# A nanobody against a DUF2249 protein

The target is a DUF2249 domain-containing protein from Burkholderiales, and the sequence used here may be a single domain of it.

Target sequence: MKPLACETTLALCGLEPPEPMERVLAALRTLAHDAYLRMVIDREPVPLFALLSRGGFEYEVRGPASGRYEIDIWRHG

The binder is a nanobody (VHH) of 125 residues.

Starting design: QVQLVESGGGSVQAGGSLRLSCAASGTISNFKHVGWFRQAPGKEREGVAALLTALELPYYADSVKGRFTVSLDNAKNTVYLQMNSLKPEDTALYYCAASDRYSPDPLDPSSMDYWGQGTQVTVSA

Predicted complex (target, then binder):
Amino acid sequence: MKPLACETTLALCGLEPPEPMERVLAALRTLAHDAYLRMVIDREPVPLFALLSRGGFEYEVRGPASGRYEIDIWRHG
Amino acid sequence: QVQLVESGGGSVQAGGSLRLSCAASGTISNFKHVGWFRQAPGKEREGVAALLTALELPYYADSVKGRFTVSLDNAKNTVYLQMNSLKPEDTALYYCAASDRYSPDPLDPSSMDYWGQGTQVTVSA
């Protein structure tokens, strides 16, 4: 079940690989079990989705809207 | 230059255990993925177990889940593969591998940039 609280929002638009991935992973390392992480990015991060779903995280994708995706990520519960 | 050196291979009867070690010349946690692959005679190289190092998040082939455990010891700069309940079909040359790139499938051999020379594991019936 998706947690109610957003721990932080990462603004990742305009960043070159691998920086968006590295920032997301650093945030996930310390993500509390009762919170979700939000990321905003200007590309669909397909490699991240594969790693998350196999790695015990859940996620919810919104967009694209005006060239941006919002992805909420939380630990499988 | 990156060097990966495997050890711990050998012969064991079915049901037995072995632990493989992989030592790296550089800091192993700086790779994006590290893991173990195997190739049996007449078969393609396949992923066995790997880690996304940033989270120490393990990934396993379905055929080894529950029997094998991959782990990283940062203090010893070593990645391990603990192999329990070994079966004859686990017989293969086992390779340590690492990547400087993120990949959607850490168990895909094409995702890896550096390879060790391999260590033989033989499991007799």
């Amino acid at each position: 079940m998706k947690p109610l609280a957003c721990e932080t929002t990462l603004a990742l638009c305009g960043l070159e690989p691998p920086e968006p991935m590295e920032r997301v992973l650093a945030a996930l390392r310390t993500l509390a079990h009762d919170a979700y992480l939000r990321m905003v990015i200007d590309r669909e991060p397909v490699p991240l989705f594969a790693l998350l779903s196999r790695g015990g995280f859940e996620y919810e994708v919104r967009g694209p809207a005006s060239g941006r995706y919002e992805i909420d990520i939380w630990r499988h519960g | 230059q990156v060097q990966l050196v495997e050890s711990g291979g050998g012969s064991v009867q079915a049901g037995g255990s072995l632990r493989l070690s992989c030592a790296a010349s550089g800091t192993i946690s700086n790779f994006k993925h590290v893991g173990w692959f195997r190739q049996a005679p007449g078969k393609e190289r396949e992923g066995v177990a790997a880690l996304l190092t940033a989270l120490e998040l393990p990934y396993y082939a379905d055929s080894v889940k529950g029997r094998f455990t991959v782990s990283l010891d940062n203090a010893k700069n070593t990645v391990y593969l603990q192999m329990n309940s070994l079966k004859p079909e686990d017989t293969a040359l086992y390779y340590c591998a690492a990547s400087d790139r993120y990949s959607p499938d850490p168990l895909d051999p094409s995702s890896m940039d550096y390879w060790g020379q391999g260590t033989q594991v033989t499991v007799s019936a």

The site is mostly helical. The target's M21, E22, L25, L28 and R29 form one helical stretch and its A50, L51, R54 and G55 another, with P47 in a loop and F57 on a strand. Numbering runs sequentially along each chain and follows no antibody scheme.

Every structure and outcome here is a computed prediction, and none comes from an assay. Each variant is made from and compared with the reference, the best design so far, which at first is the starting design.

## CDR3 and the target's helices

The first substitution is D105I, in the binder's CDR3, where the aspartate forms a salt bridge with target R54. The variant is a poorer predicted binder. I105 finds no steady contact, and binder Y102 also loses touch with target P18. An uncharged, branched side chain cannot pair with arginine, which probably explains the cost.

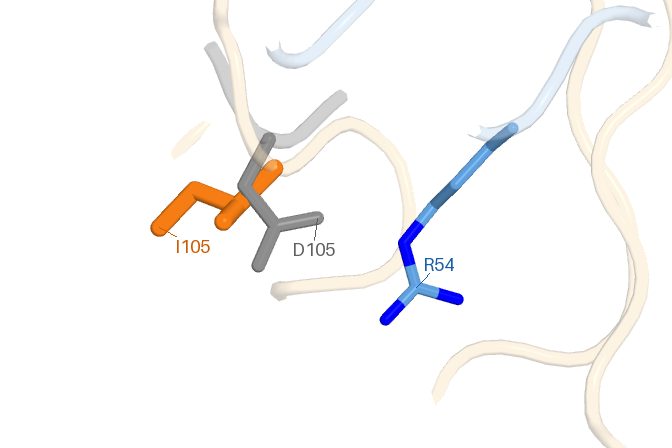
D105I beside target R54, with the old side chain in gray, the new one in orange and the target in blue. The close-ups each come from a single predicted structure, whose polar contacts are dashed; only those that persist from model to model count as bonds in the text.

Y102W enlarges a CDR3 tyrosine that rests against the target's P18, M21, E22 and L25. Predicted affinity decreases sharply, and the complex can no longer be modelled with confidence. Tryptophan is still aromatic, but its double ring may not suit the space that tyrosine fills.

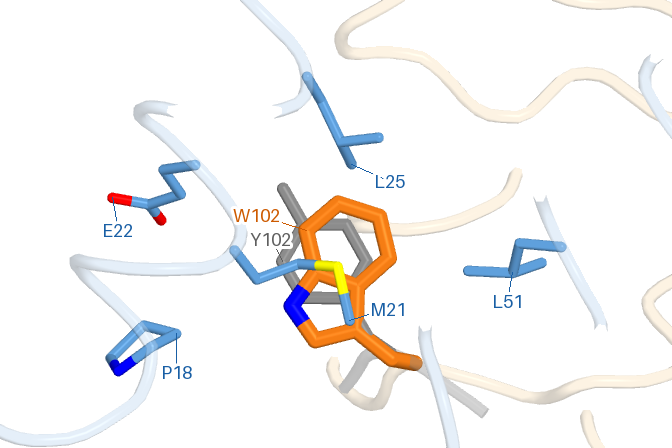
Y102W with target P18, M21, E22, L25 and L51.

The next variant combines Y102R, at the same tyrosine, with L107Y, at a CDR3 leucine that only grazes target R54. It ranks far lower. No reliable binding arrangement emerges, and this pair alone cannot show how the loss divides between the substitutions.

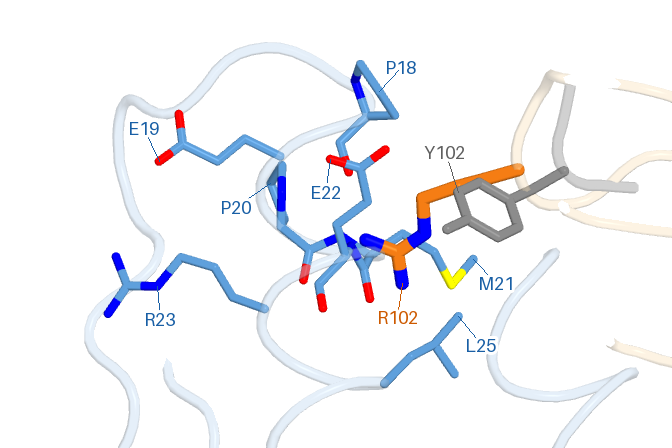
Y102R laid onto the reference's pose, with target residues including P18, M21, E22 and L25.

Y102L puts an aliphatic side chain in place of the ring lying on target P18, M21, E22 and L25. This variant is expected to be a much weaker binder, and its placement on the target is uncertain. Hydrophobicity alone seems insufficient, as leucine lacks tyrosine's reach, flat face and hydroxyl.

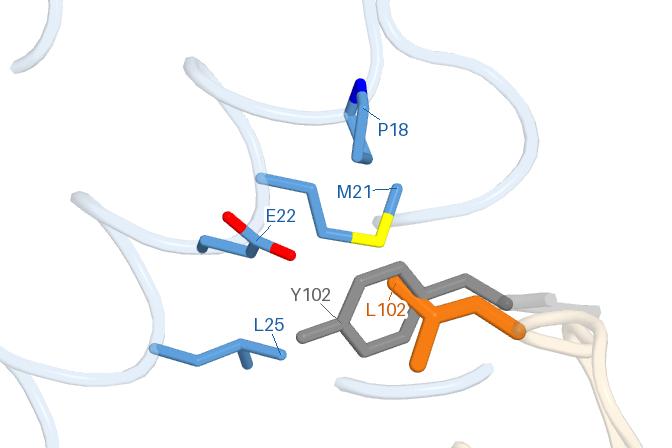
Y102L with target P18, M21, E22 and L25.

Y102H offers a smaller ring at that position, and comes with P106L, which replaces a CDR3 proline lying against target L51. The pair comes out behind in the prediction. With no trustworthy model of the complex, the cause is open: histidine covers less surface, and losing proline may loosen the loop.

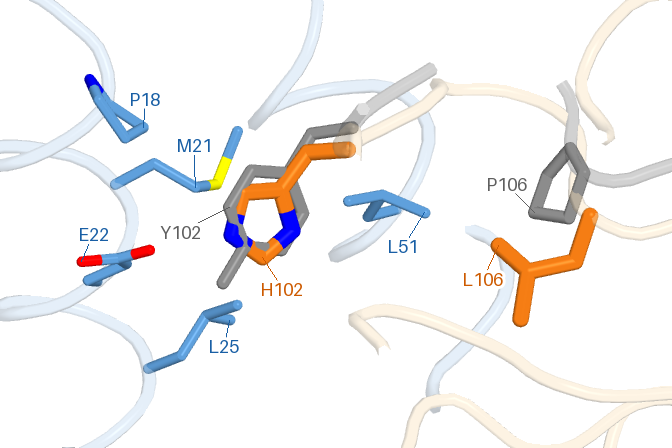
Y102H and P106L with target P18, M21, E22, L25 and L51.

## CDR2 and the middle of CDR3

In the binder's CDR2, L55K changes a leucine nestled against the target's L25, L28, R29 and F57. The variant is a far poorer predicted binder and has no dependable docked position. Lysine would bring a positive charge onto a largely nonpolar patch and close to target R29, both likely to be unfavorable.

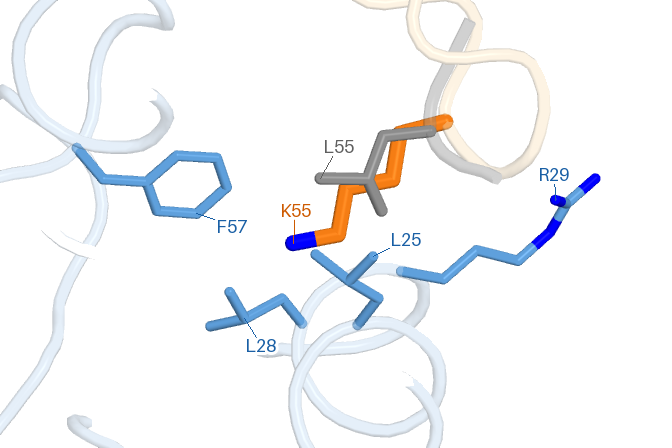
L55K laid onto the reference's pose, with target L25, L28, R29 and F57.

Y102R now appears alone, replacing the tyrosine that covers target P18, M21, E22 and L25. Predicted affinity again falls steeply, and the model cannot settle on a binding mode. This substitution is therefore enough for a large loss without L107Y. Arginine could in principle pair with target E22, but that apparently does not make up for the ring's packing.

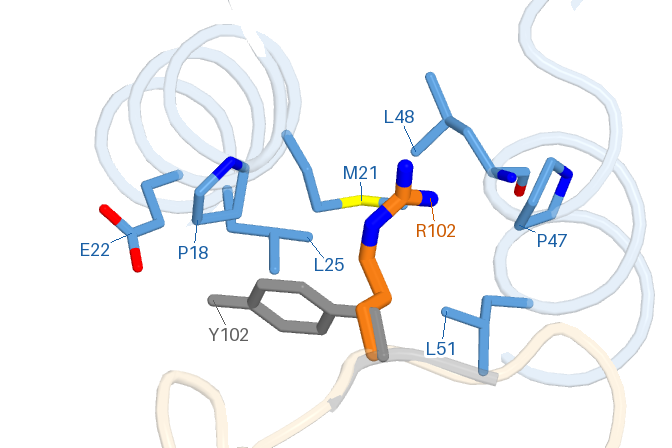
Y102R laid onto the reference's pose, with target residues including M21, E22, L25 and L51.

S103F places a large ring in CDR3, where the serine just brushes target L51. The variant ranks about level with the reference, which is kept. F103 makes the same marginal contact, while binder Y102 gains a hydrogen bond to target E22 and loses its packing on P18. Extra hydrophobic surface probably earns little when it hardly reaches the target.

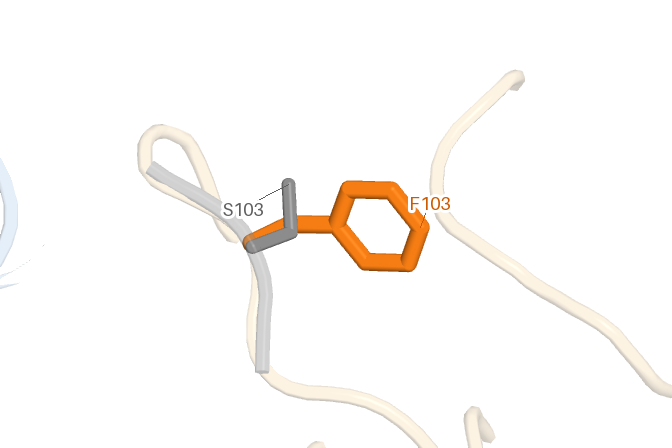
S103F, with no target residue close enough to be drawn.

L57S shortens a CDR2 leucine that sits against target G55. The variant is expected to be a weaker binder, and its contacts cannot be modelled reliably. Glycine has no side chain, so it leaves a shallow surface that leucine can cover and a small, polar serine probably cannot.

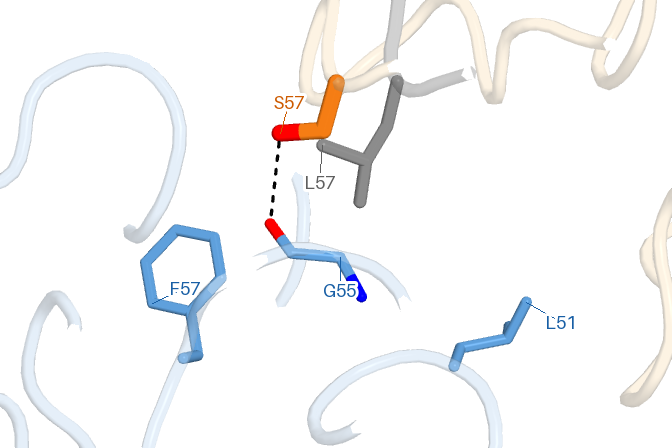
L57S with target L51, G55 and F57.

A54I and L55M change neighboring CDR2 residues together. The alanine touches target L25 and makes a backbone hydrogen bond to R29, while the leucine contacts target L25, L28, R29 and F57. The variant is a better predicted binder and becomes the reference, so both substitutions are carried forward.

I54 keeps the alanine's contacts and also reaches target E22. M55 stays on target L25, L28 and F57 but leaves R29, which now forms a salt bridge with binder E56. Binder Y59 shifts its packing from target L51 to G55, and binder Y102 lets go of target P18 and gains a hydrogen bond to E22. Fuller nonpolar packing and the new ion pair may explain the gain, though neither substitution can be credited separately.

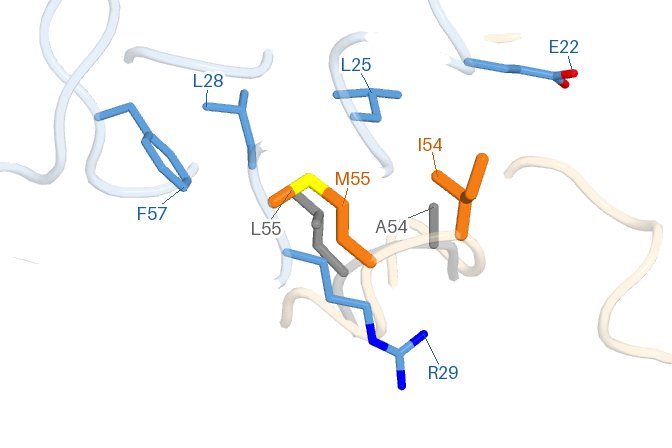
A54I and L55M with target E22, L25, L28, R29 and F57.

In the new reference, binder Y102 lies against target M21, E22, L25 and P47 and hydrogen-bonds to E22. Y102T keeps a hydroxyl but removes the ring. It comes out far behind in the prediction, with no credible model of the bound state. Threonine is probably too short either to fill the space or to put its hydroxyl where tyrosine does.

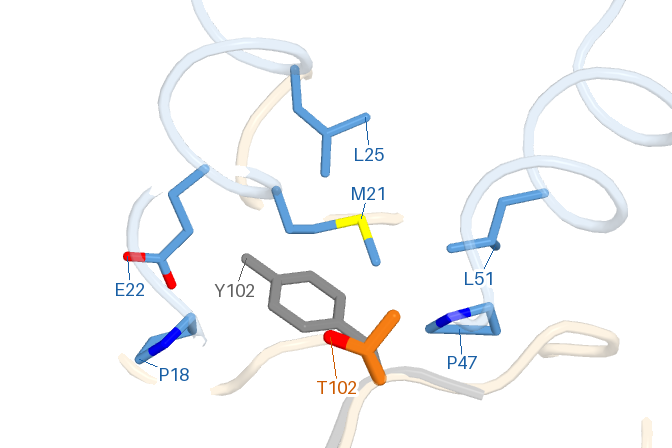
Y102T laid onto the reference's pose, with target residues including M21, E22, L25 and P47.

## Around target G55, R54 and P47

L57W and D105Q alter the CDR2 leucine on target G55 and the CDR3 aspartate that rests against target R54. Together they rank much lower. W57 spreads over target L25, G55 and F57, but Q105 holds no stable contact. Binder I54 also loses target E22, binder M55 loses target F57, and the salt bridge from binder E56 to target R29 disappears. The tryptophan may crowd its neighbors, and the glutamine removes a useful charge, but their shares are unknown. One residue's wider contacts do not ensure a better interface.

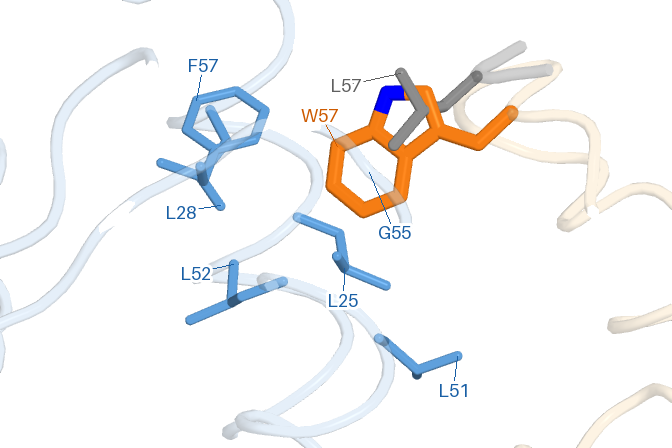
L57W with target residues including L25, G55 and F57.

P104E is next paired with D105Q. The binder's proline touches target P47 and makes a backbone hydrogen bond to R54, the arginine that binder D105 leans on. Predicted affinity decreases greatly, and the bound arrangement becomes uncertain. Moving the negative charge one position along does not appear to preserve the interaction, perhaps because the proline also holds the loop in shape.

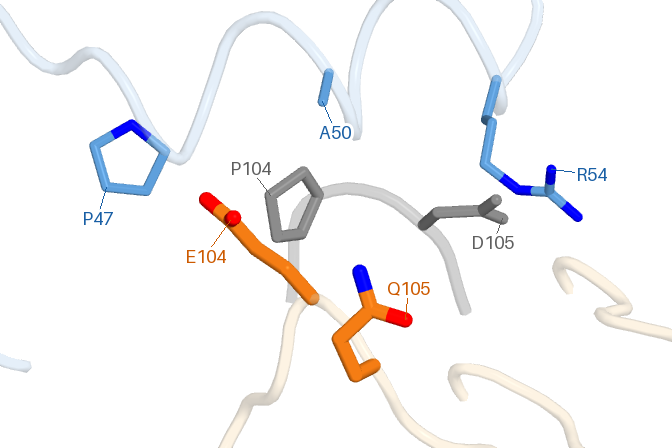
P104E and D105Q with target P47, A50 and R54.

S103A removes the hydroxyl from a binder serine that only skims target P47 and L51. Predicted affinity is essentially unchanged, and the reference stays. A103 still grazes target L51, and the hydroxyl seems to contribute little.

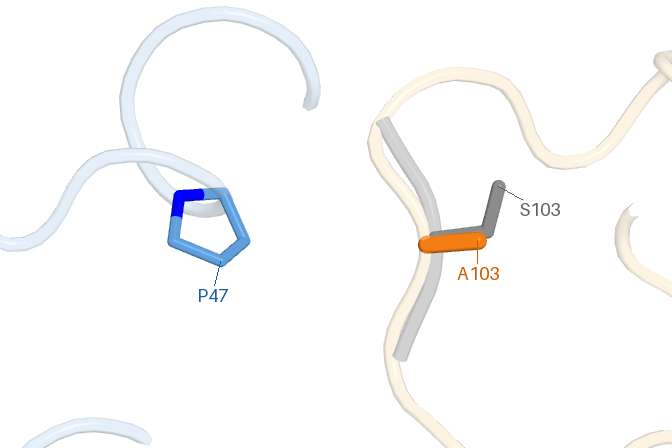
S103A with target P47.

Y102E puts an acid in place of the tyrosine that packs against target M21, E22, L25 and P47 and hydrogen-bonds to E22. The variant is expected to be a far weaker binder, and no convincing complex is found. Like the other replacements here, it gives up tyrosine's particular shape, and its charge may also repel target E22.

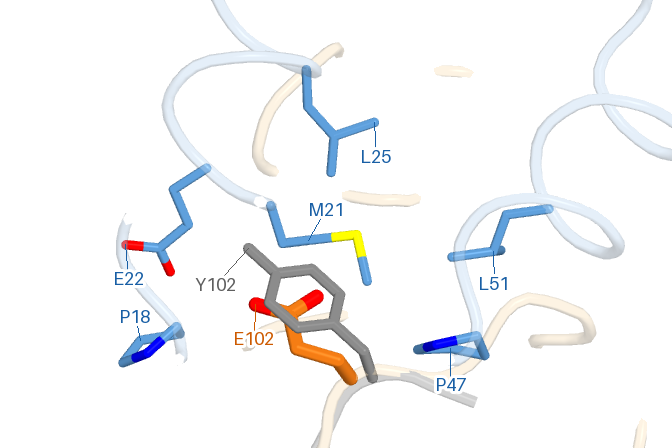
Y102E laid onto the reference's pose, with target residues including M21, E22, L25 and P47.

## CDR1 and CDR3 near target L51 and R54

H33F changes a CDR1 histidine that packs against target L51 in the starting design but hardly reaches it in the current reference. The variant ranks higher and becomes the reference, with F33 carried forward. The phenylalanine makes a firm contact with target L51. A slightly larger, wholly nonpolar ring is probably a better partner for leucine than the polar imidazole.

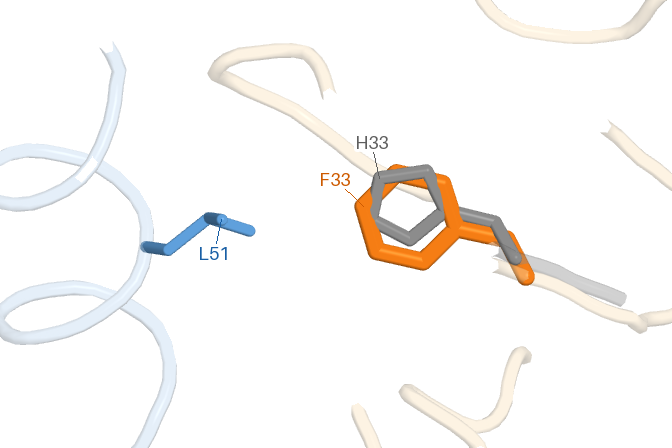
H33F with target L51.

D105R reverses the charge of the binder aspartate, which in this reference both packs against target R54 and forms a salt bridge with it. The result is a much poorer predicted binder. R105 sits close to target R54, so an attraction gives way to a likely repulsion. That would explain why the penalty is larger than with the neutral isoleucine.

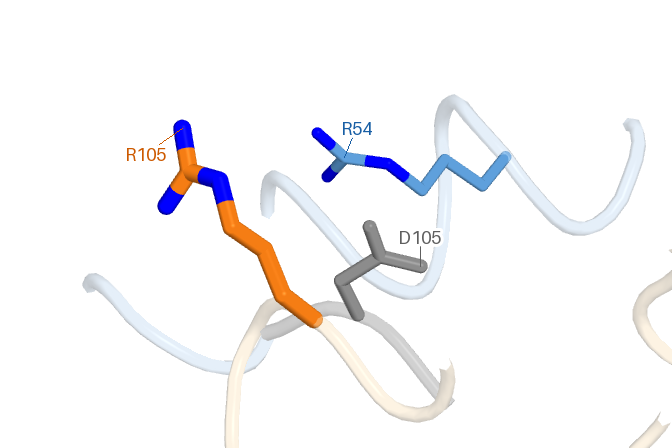
D105R with target R54.

D105G removes the side chain that pairs with target R54 altogether. It comes out behind in the prediction. G105 has no lasting contact, and binder P104 loses its backbone hydrogen bond to target R54. That arginine instead finds the backbone of binder Y60 and a salt bridge with binder D62, while binder Y59 regains target L51. These contacts apparently do not repay the loss, and glycine may also make CDR3 more flexible.

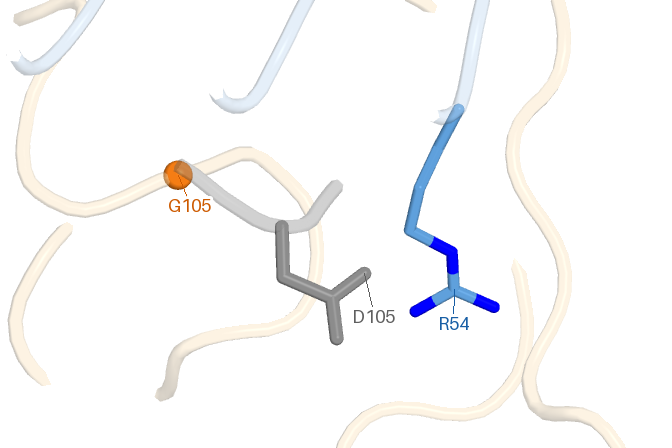
D105G with target R54.

S103E introduces a charge at the binder serine on the fringe of target P47 and L51. The variant ranks about the same as the reference and is not carried forward. E103 scarcely touches target L51. Like phenylalanine and alanine, it is probably tolerated because this position lies at the edge of the interface.

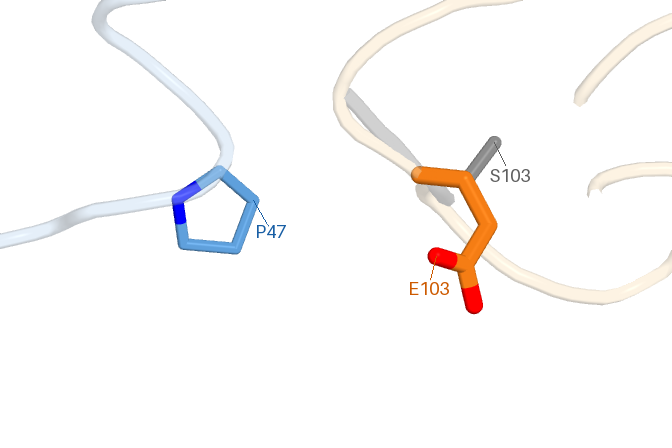
S103E with target P47.

## The resulting interface

The best design overall carries H33F, A54I and L55M. It is a far better predicted binder than the starting design, although confidence in its modelled interface is only moderate.

Final design: QVQLVESGGGSVQAGGSLRLSCAASGTISNFKFVGWFRQAPGKEREGVAALLTIMELPYYADSVKGRFTVSLDNAKNTVYLQMNSLKPEDTALYYCAASDRYSPDPLDPSSMDYWGQGTQVTVSA

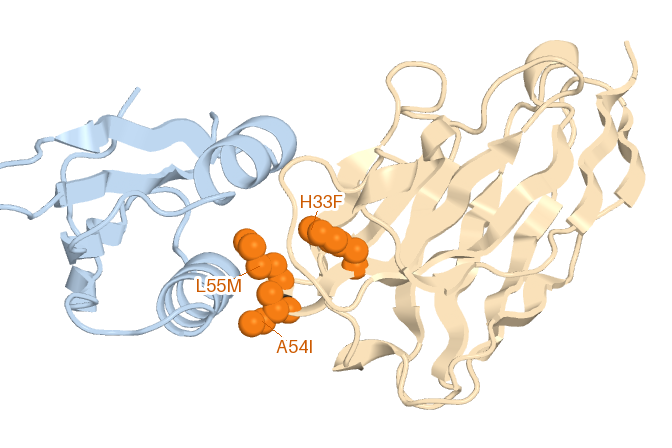
The whole final complex, with the target in pale blue, the binder in pale orange and the side chains that differ from the start as orange spheres.

The predictions favor a binder that covers the target's nonpolar patches and pairs with the charges around them. In CDR2, binder L52, I54 and M55 gather on target L25, with M55 extending to L28 and F57, although the I54 and M55 substitutions are only tested together. Binder L57 covers target G55, and binder F33 supplies a nonpolar ring for target L51, which binder P106 also touches.

In CDR3, the predictions strongly favor tyrosine at binder position 102, with its ring against target M21, L25 and P47 and a hydrogen bond to E22. Every replacement tried there ranks lower. They also favor aspartate at position 105 for target R54, supported by the backbone of binder P104. Binder K32 pairs with target E22, binder E56 pairs with target R29, and binder Y59 hydrogen-bonds to the backbone of target L51, but none of these is tested by substitution. Binder position 103 accepts small, aromatic or acidic side chains with no clear predicted gain.

The changes to avoid, on these predictions, are replacing binder Y102, placing a positive charge at 55 or 105, removing the acid at 105 and shrinking L57 to serine. Tryptophan at 57 and the loss of proline at 104 or 106 also call for caution, though each appears only alongside another substitution.